The target is an MmcQ-like protein from an unclassified Cellulomonas: MPGSAGTLSGVLDSVMGVTEDVDPAARRAHLHAVAMGLEWAELTHPFDATTAVYKVAGRMFALVGASAPYRLNVKVDPEDGAALRREFPTLLPGWHMDHRHWLTARLDDDEVPDQLLEELLVDSYRTVHANLSRRTRGLLAAGLWRPEPARVRRPREPRQPGGTTRR

The starting binder is a 119-residue nanobody: QVQLVESGGGLVQAGGTLKLSCAASGSISNIIRMAWYRQAPGKQRELVASILRSGYAIYADSVKGRFTISKDNAENTLYLRMNSLKPEDTAVYYCKAVKAEPWGVIDYWGQGTQVTVSS

Predicted structure:
């Protein structure tokens, strides 16, 4: 889709011409699929069996709560976040996170477009990935990154112990 | 290193239109976001508009509906079309690029272009 007035991308075709009732569970499932399509993304459950925490190289880029309204938390540029909260007053500063760098969206929110939620998720991933050390990014690209051993509190299989580094 | 060069500023009467350009050059791969900021005399620099990688535009409340941010990826140029200009839009306008560097996420700023709106 060409950059027309408004400089919109092809992502907008999924939003334009559609007015639908909000289904929070469907939104959650869609955002899960988007997150798991991001390279090196991992789903973890560090707090309980059902709160979804999406990580790249051990760093969280998104969290989706376990129960309706399924709050989505993503990392955001603080000034972008402030501007978005003025446009959409139902968006909140980060839930349980740094209020300036995280943004929270309720998935039952019919004022916030699906396109925006998806773009915020992907933007958060890109920011977190870009903020990884050069060494960590290199290890990811080579298929050699390994998590540090985690304290095992979950019913899920623990991640592999972190690799031995030579400092 | 990224260099950002703004142009298109000037003096305009209230109600007028200007189009700012920001040409990005140098090592421009891995730019995550670009934005326009402005700083009026005696005020802090403030966000005007930001554009996400896939084109979603974010605007300060004071300019929404009047300003349009856009990006030409082939020319690596960011634009700000400013319609219905008001004297309170008078400021130096700065282009910002946020880039993933090996040593971290770094903000690059242009030198700015003056916009003056007369009543």

The site is largely helical, with an acidic patch (Asp77, Glu79, Asp80), a stretch mixing leucines and charges (Leu116 to Arg126), and the region around Ala130 and Asn131. The nanobody's framework meets the first, CDR2 mainly the second and CDR3 the third. Numbering is sequential along each chain, without an antibody scheme. All structures and binding changes are computed; none is measured.

Step 1, G104D, is predicted to bind far worse than the start. Gly104 in CDR3 only grazes the target's Asn131, yet with aspartate the complex cannot be modelled reliably. The loop may need glycine's small size or backbone freedom.

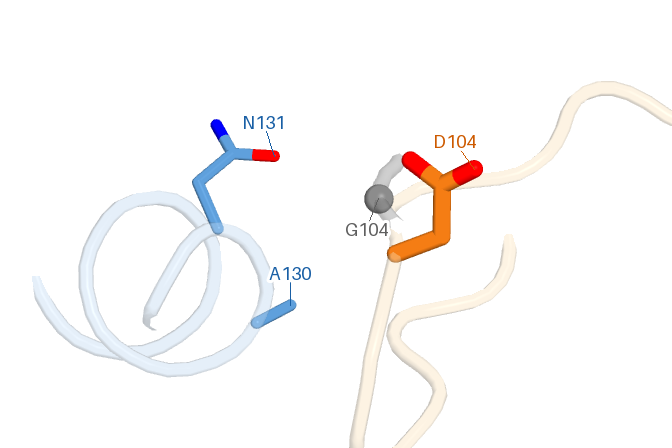
G104D near target Ala130 and Asn131, with the old side chain gray, the new one orange and target residues blue. In every panel, a dashed line is a polar contact in that particular model; some don't hold up in repeat predictions, and the text doesn't count them.

Step 2, G55H, is strongly disfavored by the calculation. Gly55 in CDR2 lightly contacts the target's Glu119, and the variant has no dependable binding position. A bulky ring may crowd the site or distort the turn.

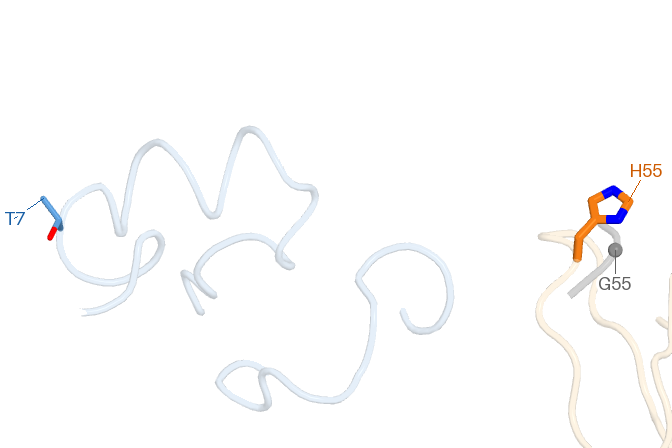
G55H, shown with target Thr7.

In step 3, K96T, predicted binding is far worse. Lys96 in CDR3 forms a salt bridge with the target's Asp77, which short, neutral threonine cannot replace. Losing that charge beside the acidic patch may be why the variant's placement is uncertain.

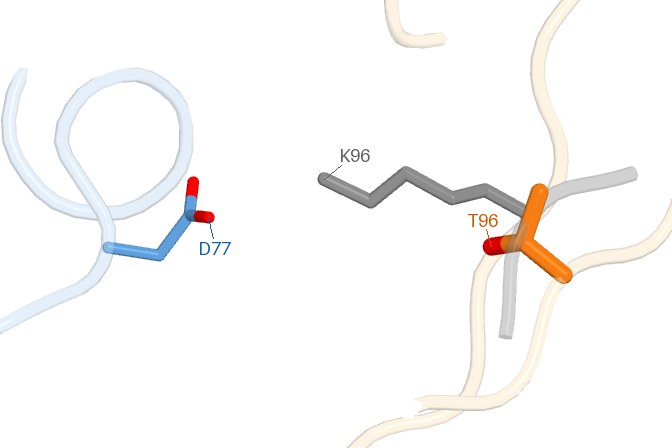
K96T, shown with target Asp77.

Step 4, V105N, is predicted to bind better and becomes the running best. Val105 in CDR3 rests against the target's Ala130 and Asn131, whereas the asparagine amide hydrogen-bonds to Asn131. The binder also shifts. Its Arg33 leaves Asp123 and Thr127 for the acidic patch, forming a salt bridge with Glu79, and its Arg53 is no longer close to the like charge of Arg126. The gain may come from this rearrangement as much as from the new bond.

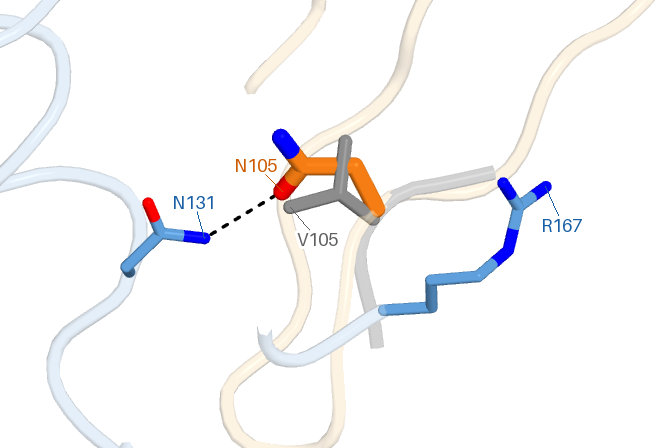
V105N with target Asn131 and Arg167, the old binder laid onto the new pose.

The calculation strongly disfavors step 5, Y56A. Tyr56 in CDR2 lies against the target's Leu116 and Glu119, with a backbone hydrogen bond to the latter. Alanine could keep that bond but gives no reliable complex, suggesting that the ring's broad surface matters.

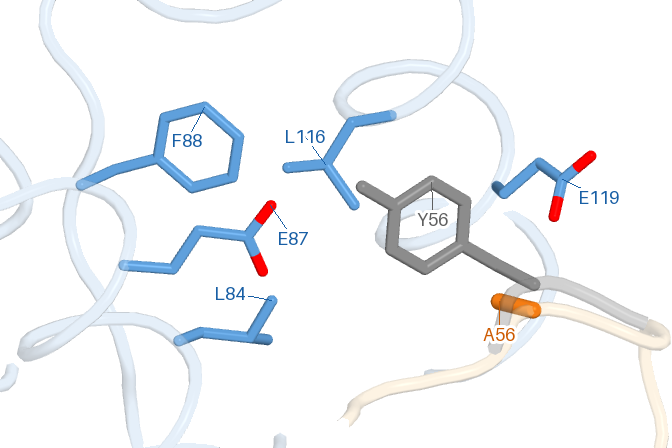
Y56A laid onto the earlier design's pose, with target Leu84, Glu87, Phe88, Leu116 and Glu119.

Step 6, Y56P, is also predicted to bind far worse, with no settled placement. Like alanine, proline removes the aromatic surface facing Leu116 and Glu119. It also lacks a backbone NH, although the alanine result suggests that losing the ring is enough.

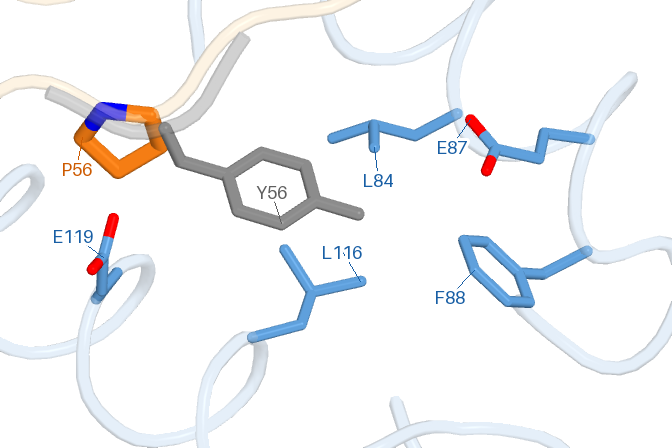
Y56P laid onto the earlier design's pose, with target Leu84, Glu87, Phe88, Leu116 and Glu119.

With step 7, N105P, predicted binding is far worse and the binder's position becomes uncertain. Proline removes the amide that bonds to the target's Asn131. Since valine also lacks that amide but supports a complex, proline's constraint on the CDR3 backbone probably contributes.

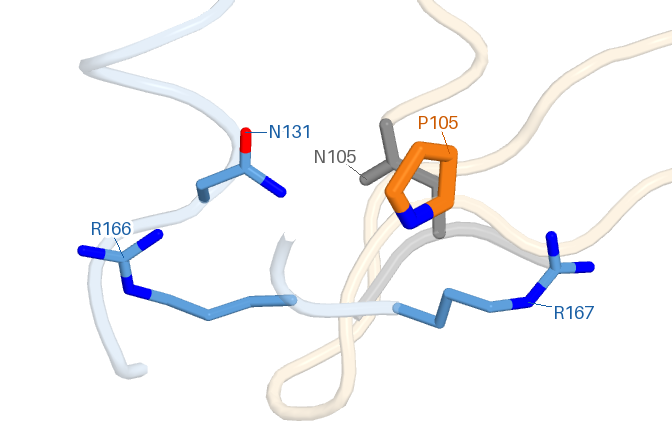
N105P laid onto the earlier design's pose, with target Asn131, Arg166 and Arg167.

Step 8, I32D, is heavily disfavored by the calculation. Ile32 in CDR1 only brushes the target's Thr127 and Ala130, so lost contacts hardly explain why no reliable complex emerges. A charge may be costly beside these neutral residues, or isoleucine may support the binder's own loops.

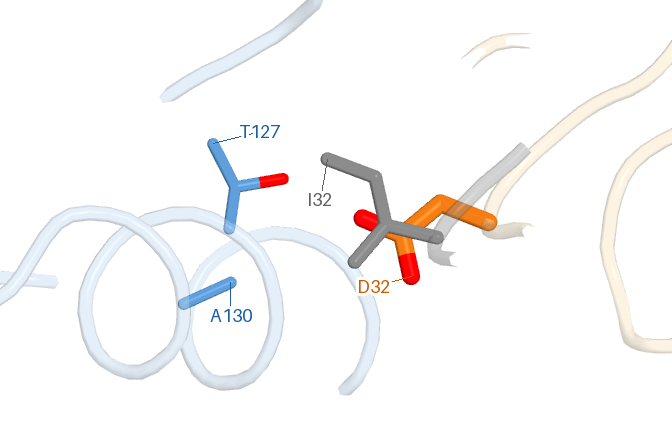
I32D, shown with target Thr127 and Ala130.

Step 9, E101V, is predicted to bind worse. Both residues at this CDR3 position make a backbone hydrogen bond to the target's Asn131, and Gly104 gains one too. In CDR2, however, Arg53 loses its backbone bond to Arg126 and Tyr56 its side-chain contact with Glu119. The cost appears indirect, perhaps through a change in how the binder sits.

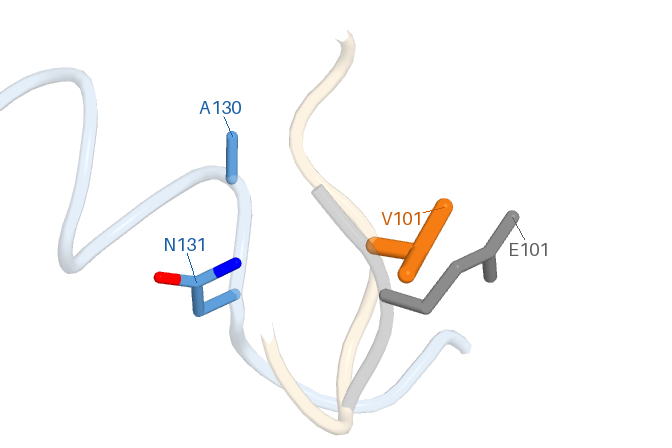
E101V, shown with target Ala130 and Asn131.

Predicted binding is far worse after step 10, L52S. Leu52 in CDR2 leans on the target's Asp123. Serine hydrogen-bonds to it instead, and the binder's Ser54 gains bonds to Asp123 and Arg126. Meanwhile, Arg33 loses its salt bridge with Glu79, and Arg53 its backbone bonds to Asp123 and Arg126. The new polar contacts apparently cannot make up for these losses and for leucine's bulk.

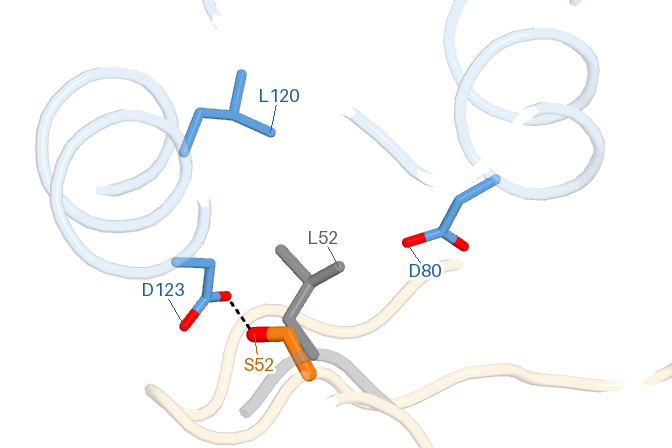
L52S, shown with target Asp80, Leu120 and Asp123.

Step 11, L52D, is likewise strongly disfavored by the calculation, and yields no trustworthy arrangement. Aspartate gives up leucine's nonpolar bulk, as serine does, and would also bring a negative charge beside the target's Asp123. Both variants point to a preference for hydrophobic filling here.

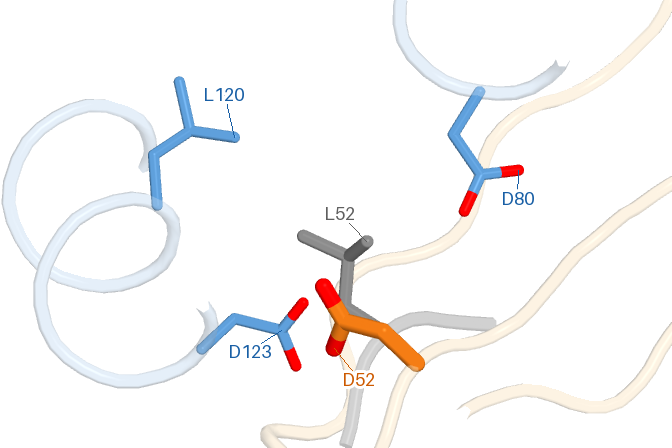
L52D laid onto the earlier design's pose, with target Asp80, Leu120 and Asp123.

Step 12, P102L, is predicted to bind far worse. Pro102 in CDR3 sits against the target's Leu132 and Ser133, while the leucine variant cannot be placed with confidence. The larger nonpolar side chain may fit poorly against this target loop.

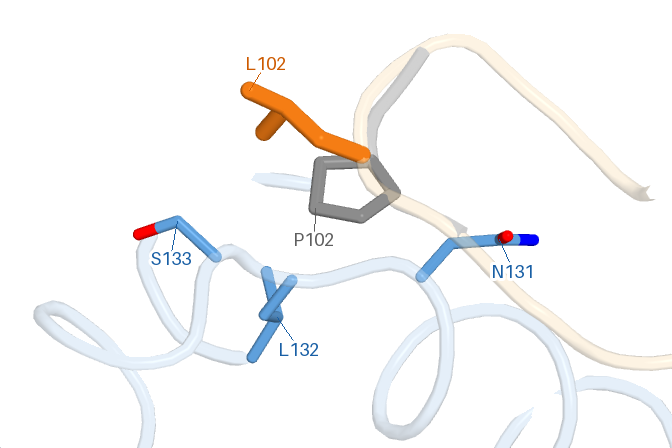
P102L, shown with target Asn131, Leu132 and Ser133.

For step 13, D107P, the calculation is strongly unfavorable and leaves the binder's position unresolved. Asp107 in CDR3 has no persistent contact with the target, so the interface offers no explanation. Proline may disturb the base of the loop.

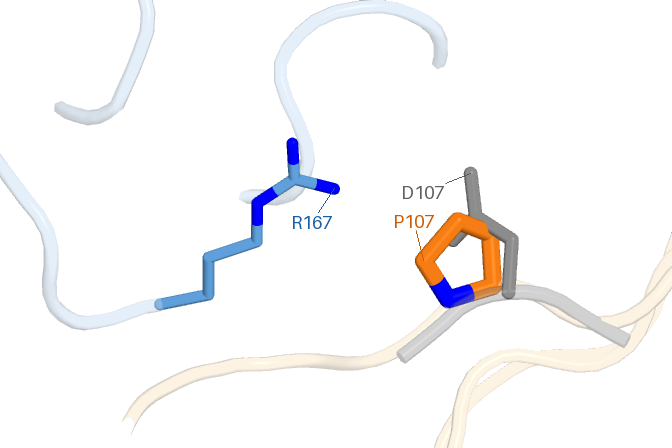
D107P, shown with target Arg167.

Step 14, W103Y, is favored by the calculation and joins V105N in the running best. Trp103 in CDR3 has no lasting target contact, but the backbones of Tyr103 and Gly104 both hydrogen-bond to the target's Asn131. The smaller ring may let the loop settle closer. The gain comes even though Arg53 loses its backbone bond to Arg126 and again lies close to that residue's positive charge.

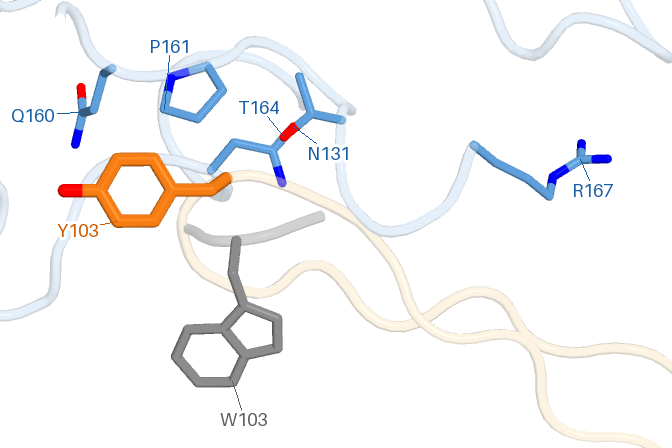
W103Y, shown with target Asn131, Gln160, Pro161, Thr164 and Arg167.

Step 15, R53H, is predicted to bind better and is carried forward. Arg53 in CDR2 presses against the target's Arg126, pairing like charges. Histidine, shorter and mostly neutral, keeps the contact, hydrogen-bonds to Arg126 and makes a backbone bond to Asp123. Leu52 and Gly55 now engage Glu119, and Ala100 meets Asn131, although the bonds from Tyr103 and Gly104 to Asn131 disappear. Relief of repulsion plausibly lets CDR2 fit more snugly.

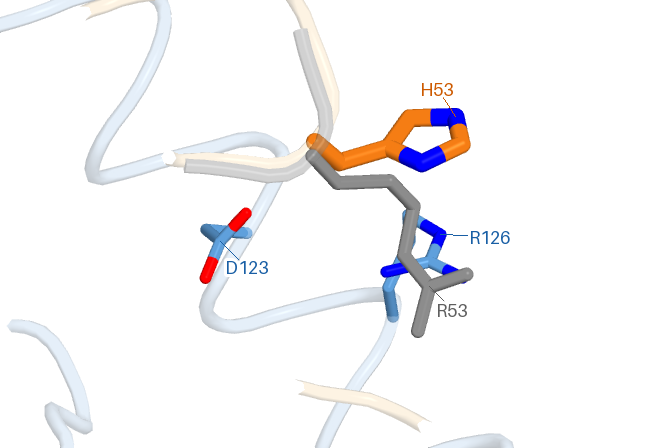
R53H, shown with target Asp123 and Arg126.

Step 16, P102D, leaves predicted binding about the same, and the running best keeps proline. Aspartate gives up contact with the target's Leu132, stays against Ser133 and hydrogen-bonds to the backbone of Arg134. Proline's rigidity therefore seems dispensable, and the earlier leucine result more likely reflects bulk or a lack of compensating polar contact.

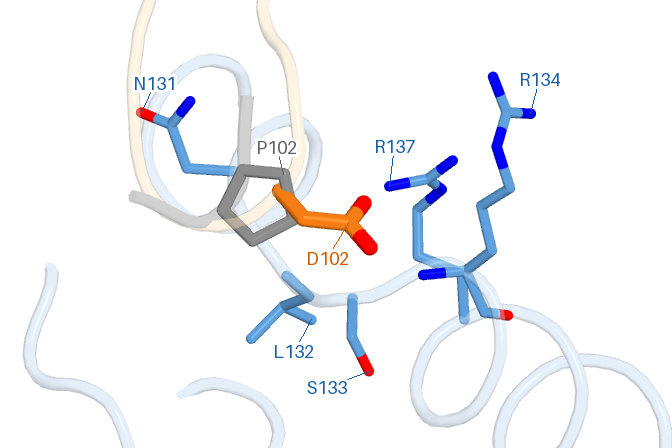
P102D, shown with target Asn131, Leu132, Ser133, Arg134 and Arg137.

The best design overall is R53H+W103Y+V105N, which has a confidently modelled interface and is predicted to bind far better than the start: QVQLVESGGGLVQAGGTLKLSCAASGSISNIIRMAWYRQAPGKQRELVASILHSGYAIYADSVKGRFTISKDNAENTLYLRMNSLKPEDTAVYYCKAVKAEPYGNIDYWGQGTQVTVSS

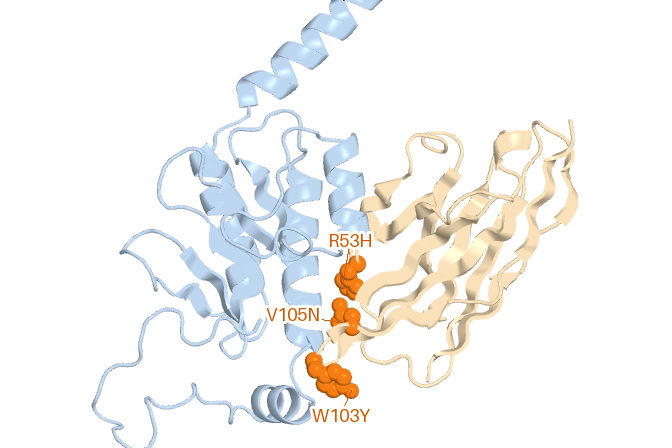
The whole final complex, with the target pale blue, the binder pale orange and side chains that differ from the start as orange spheres.

The predictions favor a binder that meets the target's acidic patch with positive and hydrogen-bonding side chains. In the best design, Arg33 forms salt bridges with Asp77 and Asp80, Tyr37 and Ser50 bond to Glu79 and Asp80, and Lys64 pairs with nearby Glu87, though none of these positions is varied. Lys96 is preferred to threonine, although its starting salt bridge does not persist.

Along the target's Leu116 to Arg126, the calculation favors hydrophobic bulk at binder position 52, an aromatic ring at 56 and a largely neutral hydrogen-bonding residue at 53. Around Asn131, it favors an amide at 105, tyrosine over tryptophan at 103, glutamate over valine at 101, and a compact proline or aspartate at 102. It argues against like charges facing Asp123 or Arg126, a charge at 32, larger residues in place of Gly55 or Gly104, and proline at 56, 105 or 107. Added hydrogen bonds do not by themselves improve predicted binding when they come at the cost of contacts elsewhere.